# Shaping a minibinder against a bacterial OsmC-like protein

The target is an OsmC-like protein from bacteria. Its binding site is a helical surface that mixes arginines and histidines with aromatic and small nonpolar side chains. The binder is a 79-residue minibinder.

Target sequence: MDEMLVEHEGGDRYRVRIRGHELVVDQPQDDGGEDAGPTPTELFVAGLASCVAFYAGRFLRRHGLPTEGLAVECGFAFAEDRPSRVGRVGIVVRLPAGVPEERRAALRAVVEHCTVHNSLRRPPEVAIELRG

Starting binder sequence: GNEYLRKLGEKLSVEDLAEFIAMQFDIDASFEEIEEFVSRLRAEGGLSKEEMLRRFVNEFVDDDRTKRLALQMVREMFQ

Folding the sequences together gives this model.
């Protein structure tokens, strides 16, 4: 099992350490935070958006196409009912020039089945233990 | 619940399905190699999409566990 560590730093701010990389999560000021980093929900959606980008970039490279200019635009909305959760994610993949029309169906299949998206379709088992 | 895989099997060409499988399992085959391999199989004649994909997996995957999983995905594409 791959591991990471999340440690409290004060208020709603937490530091995430993964394989020697670090990032900070927080809440916006309107929600009582210091806006020192994205929220946990924003990171959840960012994981999906970046996975889509990774698979798109990999597909382009496998086909000898440039990746410069590849970008992913992503928005999300909370569900209007309970429990509180992300209810909709919209993703637009902005492709570099020169991607042939005949390649687009395969590209769509590949990005729609990236690892994170697959994990949403077949959600992992989640186990939580309290120690202390 | 593999309705997505069945739809992919119906919608995509053999070359595109092999590409999809290669990316799902990190198979060491370029798209050019995939196209060449499929072209040779088409020249033989008489092979279904499923048979061509099974041959692709058997040719390009050395790891027994990865091969078994990829072949299972091929079966699910065509039920």
């Amino acid at each position: 099992m791959d591991e990471m560590l999340v440690e409290h730093e004060g208020g709603d701010r937490y530091r995430v350490r993964i394989r020697g990389h670090e990032l900070v999560v927080d809440q916006p000021q309107d929600d009582g935070g210091e806006d020192a980093g994205p929220t946990p929900t924003e990171l959840f959606v960012a994981g999906l958006a970046s996975c889509v980008a990774f698979y798109a970039g990999r597909f382009l490279r496998r086909h000898g196409l440039p990746t410069e200019g590849l970008a992913v635009e992503c928005g999300f909305a909370f569900a209007e009912d309970r429990p509180s959760r992300v209810g909709r994610v919209g993703i637009v993949v902005r492709l570099p020039a020169g991607v042939p029309e005949e390649r687009r169906a395969a590209l769509r299949a590949v990005v729609e089945h990236c690892t994170v998206h697959n994990s949403l379709r077949r959600p992992p088992e989640v186990a939580i233990e309290l120690r202390g | 619940g593999n309705e997505y895989l069945r739809k992919l099997g119906e919608k995509l060409s053999v070359e595109d399905l092999a590409e999809f499988i290669a990316m799902q399992f990190d198979i060491d085959a370029s798209f050019e190699e995939i196209e060449e391999f499929v072209s040779r199989l088409r020249a033989e004649g008489g092979l279904s999409k499923e048979e061509m994909l099974r041959r692709f997996v058997n040719e390009f995957v050395d790891d027994d566990r990865t091969k078994r999983l990829a072949l299972q995905m091929v079966r699910e594409m065509f039920q």

All structures and binding changes described here are computed predictions, with nothing measured at the bench.

One side of the site includes target R58, F59, R62 and H63, and the other runs from target E102 to R121. The binder's second helix spans both, flanked by its first and third helices. Each trial mutates the running best binder and is compared with it.

## Helices 1 and 2 across the site

Problem: What do G1→S, at the binder's N-terminus, and A22→V, in helix 2, do to the starting design?

Solution: The pair is predicted to be beneficial and becomes the running best. Position 1 stays clear of lasting contact either way, and valine, like alanine, only grazes target R58 and R62. The contacts do not explain the gain or reveal which mutation supplies it.

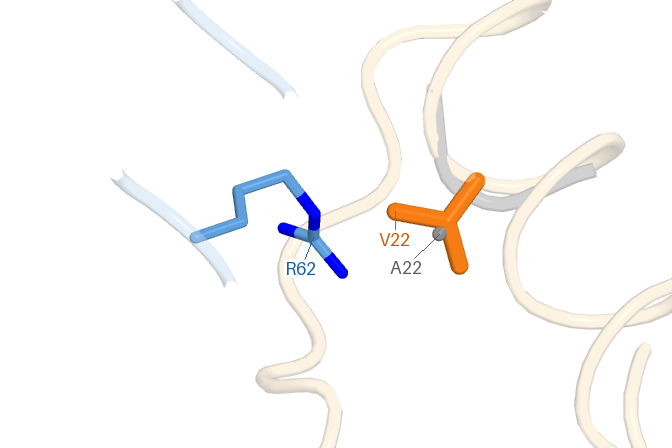
A22→V beside target R62, with the old side chain in gray, the new one in orange and the target in blue. Here and below, any dashes link polar atoms that lie close in one sampled model; some don't hold up in repeat predictions, and the text doesn't count them.

Problem: How does Y4→E in helix 1 fare?

Solution: It ranks better and is carried forward. Tyrosine rests against target R121. Glutamate keeps that contact while adding a salt bridge to it and a hydrogen bond to target H113. A flexible, polar side chain may suit these polar neighbors better than an aromatic ring does.

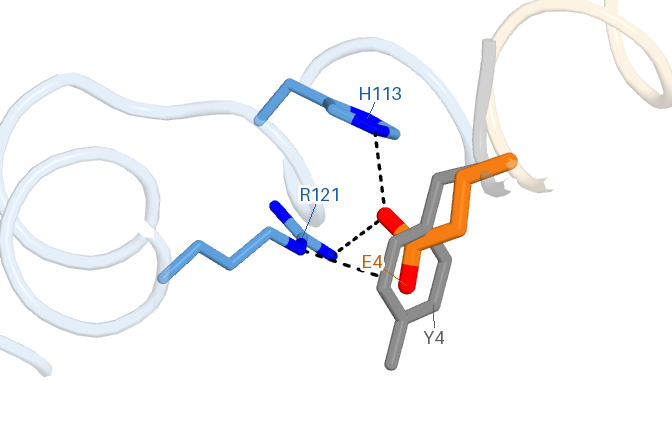
Y4→E with target H113 and R121.

Problem: What happens with L8→F in helix 1 and F20→W in helix 2?

Solution: The design ranks far worse and is set aside. Binder F8 keeps leucine's contact with target A109 and also reaches H113. Binder W20 still covers target A109, V110 and H113, adding a hydrogen bond to the A109 backbone. Elsewhere, binder F31 loses target R103. Enlarging both residues over the same patch may disturb how the binder sits.

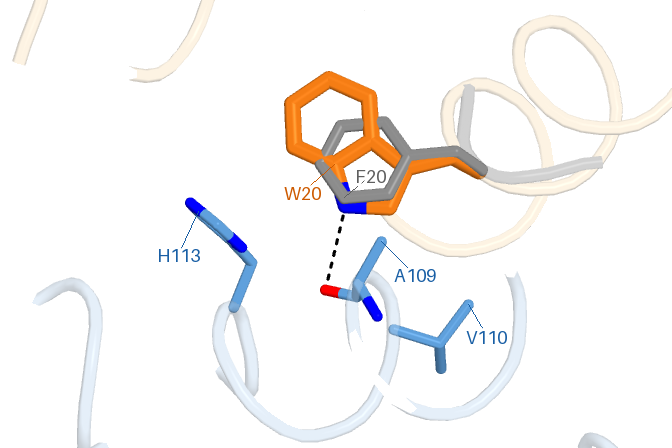
F20→W with target A109, V110 and H113.

Problem: What is the effect of E4→K in helix 1 with E19→M in helix 2?

Solution: The pair is predicted to be beneficial, and both mutations join the running best. Lysine gives up glutamate's bonds and puts a positive charge near target R121. Methionine likewise gives up a salt bridge to target R62 and a hydrogen bond to H63, but still lies against both residues and F59.

Nearby, binder L12 gains target A106, binder V22 settles against target R62, and binder M23 trades target R62 for Y55. Better nonpolar packing plausibly outweighs the lost polar bonds, though this trial alone cannot separate the mutations.

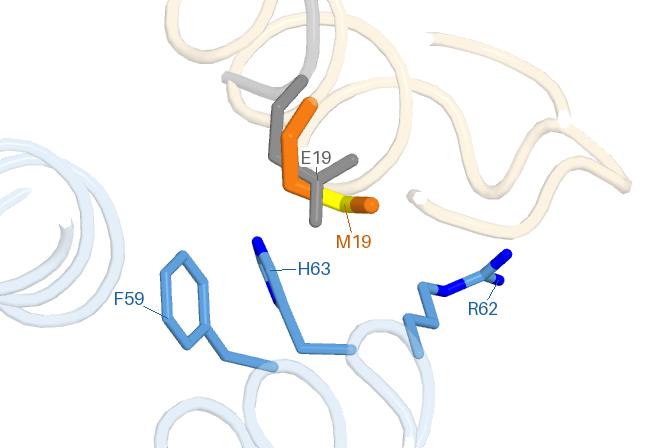
E19→M with target F59, R62 and H63.

## The flanking helices

Problem: Where do K11→Y in helix 1 and F31→L in helix 3 leave the design?

Solution: It ranks far worse, so neither is kept. Position 11 loses only a faint touch on target A105. Binder F31 lies against target H63 and R103 and forms a backbone-to-backbone hydrogen bond with R62, whereas leucine retains only H63. Binder M19 also loses target F59, and binder I27 its backbone bond to target R62. The ring may brace this region, although K11→Y could share the blame.

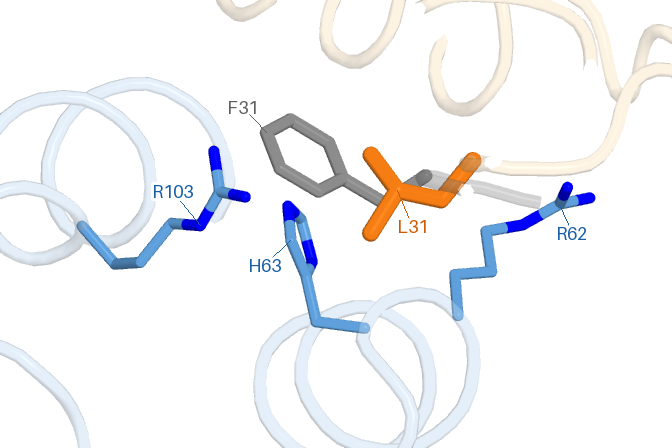
F31→L with target R62, H63 and R103.

Problem: What follows from K4→E in helix 1 and V14→A in helix 2?

Solution: The pair is predicted to be neutral, and the running best stands. Glutamate restores the packing and salt bridge with target R121, while neither residue at position 14 engages the target. Unless the mutations cancel out, the sign of the charge at position 4 seems to matter little, perhaps because water screens it.

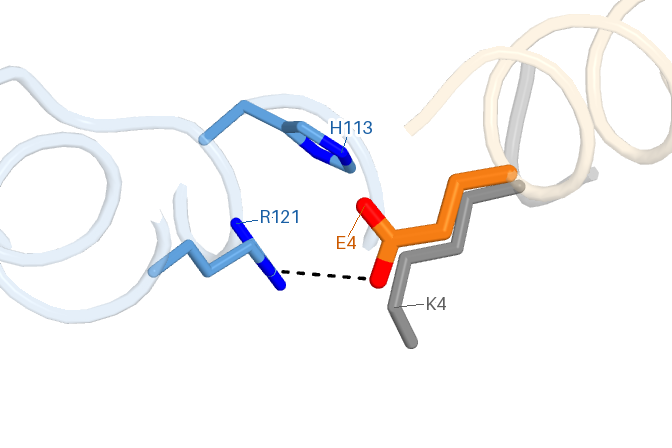
K4→E with target H113 and R121.

Problem: How does the design respond to L8→K in helix 1?

Solution: The mutation is predicted to be deleterious and is dropped. Both side chains lean on target A109, so the contacts alone offer no explanation. One possibility is that alanine's methyl group suits leucine but cannot compensate a charged side chain for any water it loses.

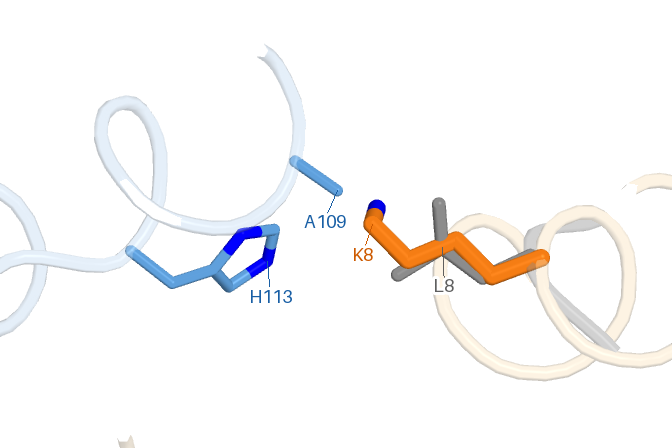
L8→K with target A109 and H113.

## Helix 2 and the loop beyond it

Problem: What do D16→V and Q24→R, both in helix 2, do?

Solution: The variant ranks far worse and is discarded. In the running best, D16 forms a salt bridge with target R103 and touches A106, while Q24 hydrogen-bonds to the backbone of target H113. The variant cannot be placed reliably, so its contacts are unknown. Valine cannot form a salt bridge, and arginine is longer than glutamine and charged, so either could be responsible.

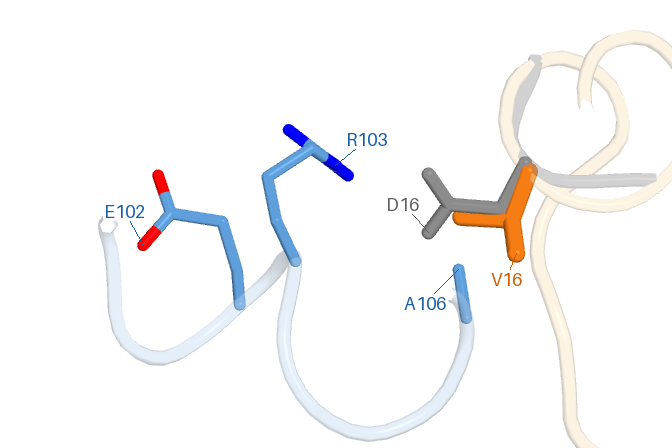
D16→V, with the variant laid onto the earlier design's pose, beside target E102, R103 and A106.

Problem: What comes of M23→A in helix 2?

Solution: It is predicted to be strongly deleterious, and methionine stays. Binder M23 reaches target Y55, R58, F59 and V110, linking both sides of the site. Alanine reaches only V110, and binder A29 loses its backbone hydrogen bond to target R62. This mutation comes alone, making it good evidence that the long side chain fills space the interface depends on.

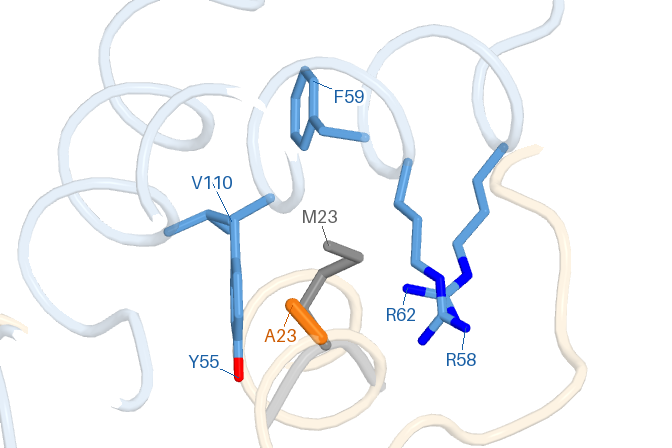
M23→A with target Y55, R58, F59, R62 and V110.

Problem: How does A29→I, in the loop after helix 2, compare?

Solution: It ranks about the same and is not adopted. Alanine's backbone hydrogen bond to target R62 gives way to a glancing contact. Meanwhile, that arginine gains a hydrogen bond with the backbone of binder V22 and a contact with binder M23. The exchange of partners may roughly balance out.

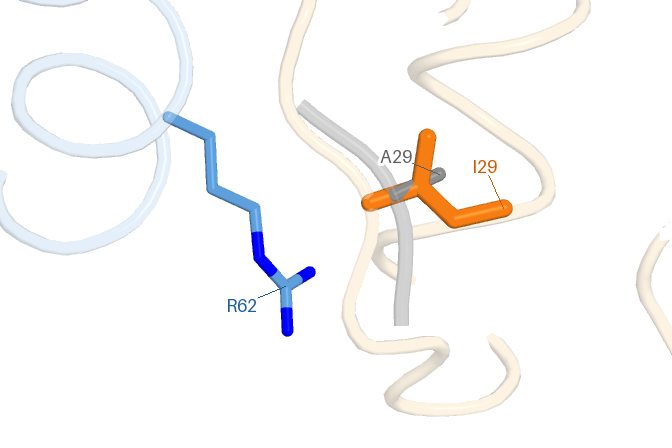
A29→I with target R62.

## The target's alanine patch and the R62 region

Problem: What happens when L8→V in helix 1 accompanies F31→D in helix 3?

Solution: The design ranks far worse and is not kept. Valine still meets target A109. Aspartate forms a salt bridge with target R62 but lacks the ring's contacts with H63 and R103. The salt bridges from binder D16 to target R103 and from binder D26 to target R62 disappear, and binder M23 leaves target Y55. The new charge pair seems a poor trade, though valine may also contribute.

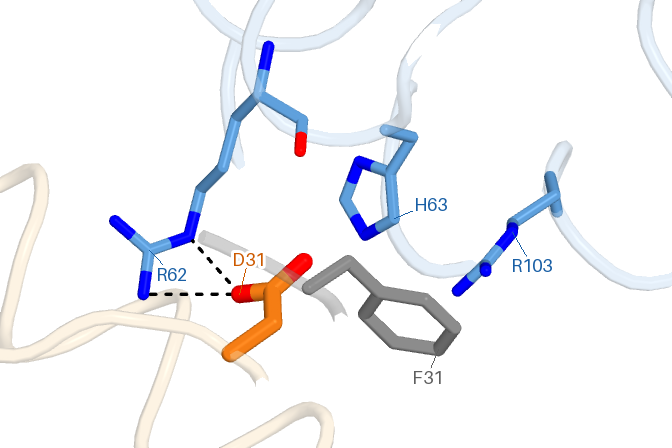
F31→D with target R62, H63 and R103.

Problem: What about L8→H in helix 1 with L12→F in the following loop?

Solution: The pair is predicted to be deleterious, and both leucines stay. Histidine only brushes target A109 and H113, while phenylanine keeps target A105 and A106 and extends to A109. Binder F31 loses target R103, and target R62 shifts from binder A29 toward V22 and M23. Wider coverage from position 12 apparently fails to offset the looser fit elsewhere.

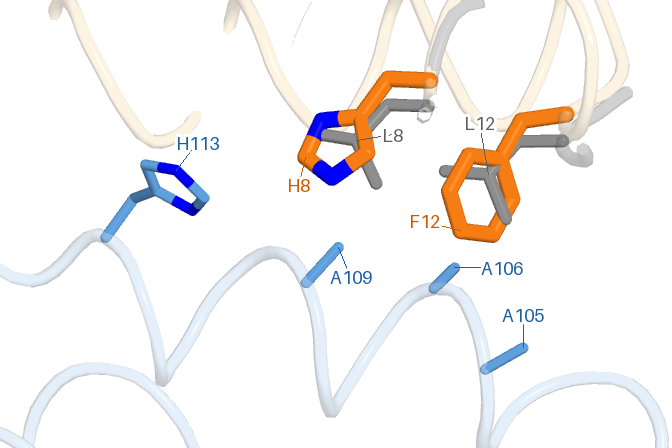
L12→F and L8→H with target A105, A106, A109 and H113.

Problem: How do M19→E in helix 2 and T66→I in helix 5 affect the binder?

Solution: It ranks worse, leaving the running best unchanged. Glutamate recovers its salt bridge to target R62 and hydrogen bond to H63. However, binder V22 and D26 lose their hold on target R62, and binder L12 loses target A106. Binder position 66 has no persistent contact in either form, so the result suggests a preference for methionine at 19.

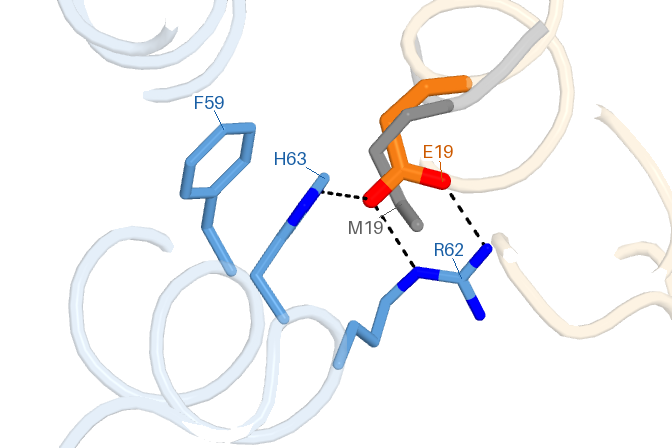
M19→E with target F59, R62 and H63.

Problem: What results from K4→W in helix 1 and M19→D in helix 2?

Solution: The combination is predicted to be strongly deleterious and is dropped. Tryptophan removes the like charge near target R121 and rests on H113. Aspartate bonds to target R62 and H63 but loses methionine's packing against them and F59. Binder V22 and D26 again lose their interactions with target R62, and binder M23 moves from target Y55 to R62. Aspartate may be too short and polar here, though tryptophan's share is unknown.

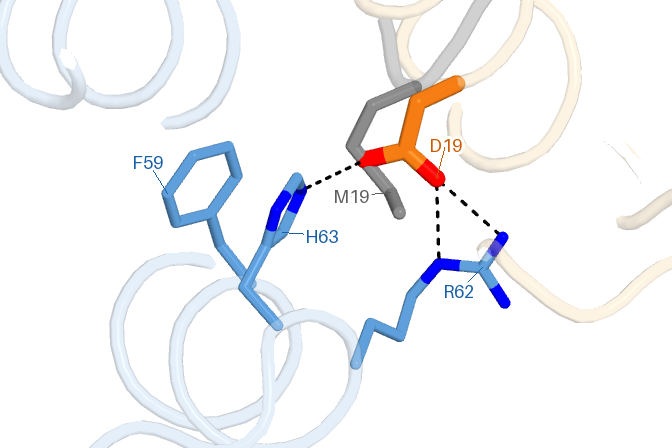
M19→D with target F59, R62 and H63.

Problem: How do L12→W and D28→N, in the loops on either side of helix 2, fare?

Solution: They rank worse and are not carried forward. Tryptophan adds target A109 to leucine's A105 and A106, but binder L8 loses target A109 and binder D16 loses target A106. Position 28 gives up a marginal contact with target R62, and binder A29 loses its backbone bond there. The bulky ring may simply displace its neighbors from the alanine patch.

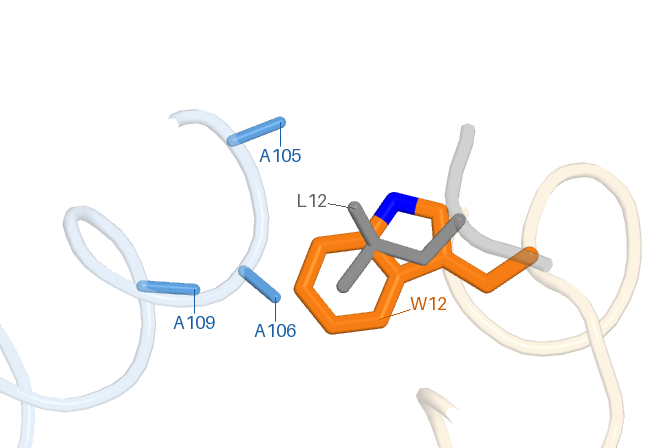
L12→W with target A105, A106 and A109.

## The middle of helix 2

Problem: What is the outcome of D16→S with F20→N, a turn apart in helix 2?

Solution: The design ranks far worse and is set aside. Serine loses the salt bridge to target R103 and only skims A106. Asparagine replaces the ring's packing against target A109, V110 and H113 with faint contacts to A106, A109 and V110. Losing either the charge pair or the nonpolar cover could account for the drop.

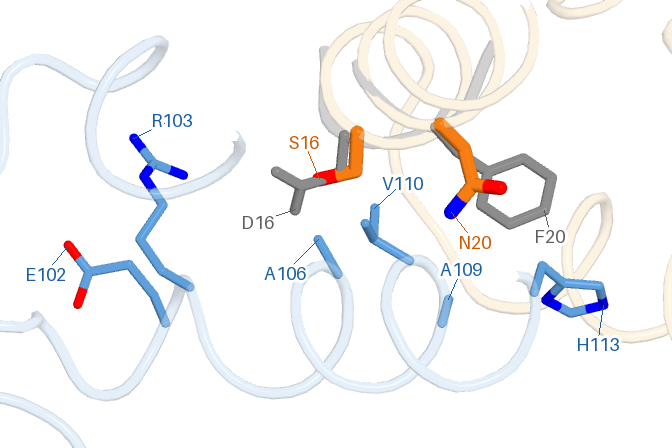
F20→N and D16→S with target E102, R103, A106, A109, V110 and H113.

Problem: What do M19→Q in helix 2 and A29→S in the next loop bring?

Solution: They are predicted to be strongly deleterious, and neither is kept. Serine preserves alanine's backbone bond to target R62. Glutamine hydrogen-bonds to target R62 and H63 but loses F59, while binder D26, I27 and F31 all lose their bonds to target R62. Glutamine is close to methionine in size, which hints that polarity is the trouble, although serine's effect is not isolated.

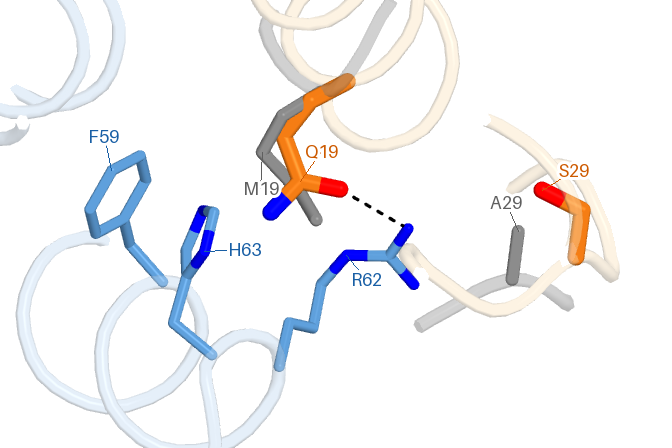
M19→Q and A29→S with target F59, R62 and H63.

Problem: How does M19→D in helix 2 perform alongside the loop mutation D28→G?

Solution: The pair ranks worse and is not adopted. Aspartate again swaps methionine's packing for a salt bridge to target R62 and a hydrogen bond to H63. Glycine loses position 28's light touch on target R62, and the bonds from binder D26, I27 and F31 to that arginine vanish. A polar residue at 19 may compete with the loop for it.

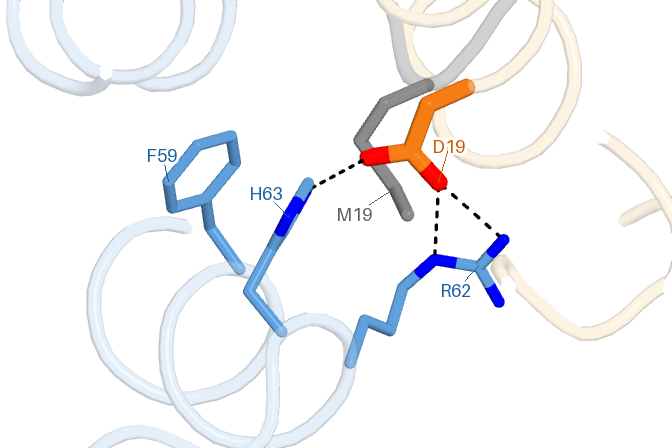
M19→D beside target F59, R62 and H63.

## The whole interface

The overall best design comes from the fourth trial and carries G1→S, Y4→K (by way of glutamate), E19→M and A22→V. It ranks far better than the start, and its interface is predicted with confidence.

Final binder sequence: SNEKLRKLGEKLSVEDLAMFIVMQFDIDASFEEIEEFVSRLRAEGGLSKEEMLRRFVNEFVDDDRTKRLALQMVREMFQ

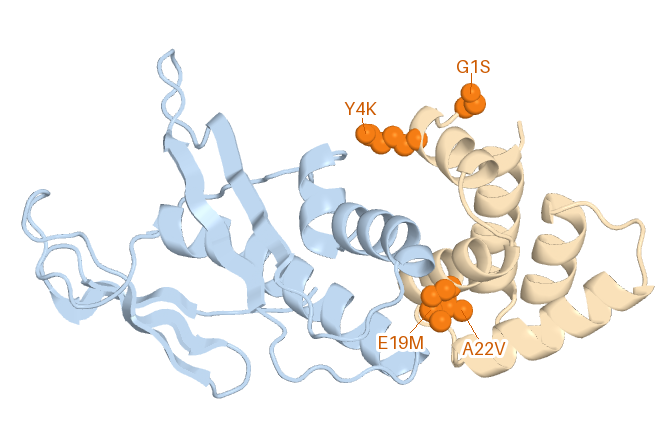
The final complex, with the target in pale blue, the binder in pale orange and the side chains that differ from the start as orange spheres.

The predictions favor a nonpolar center on binder helix 2: M19 against target F59, R62 and H63, F20 over target A109, V110 and H113, and a long M23 reaching from target Y55 to V110. Position 23 has the most direct evidence, since the other two change only in paired mutations. Around this center, they favor leucines at binder positions 8 and 12 on the alanine patch, and an aromatic F31 against target H63 and R103.

The favored polar contacts surround that packing. Binder D16 pairs with target R103, binder Q24 bonds to the target H113 backbone, and binder D26 pairs with target R58 and R62. The backbone at binder positions 27, 29 and 31 also holds target R62. Position 4 appears to accept either lysine or glutamate.

The predictions argue against shortening binder M23, making position 8, 19, 20 or 31 polar, removing the acid at 16, or crowding larger rings into 8, 12 and 20. On this target, a new salt bridge or hydrogen bond is worth weighing against the packing and neighboring bonds it may displace.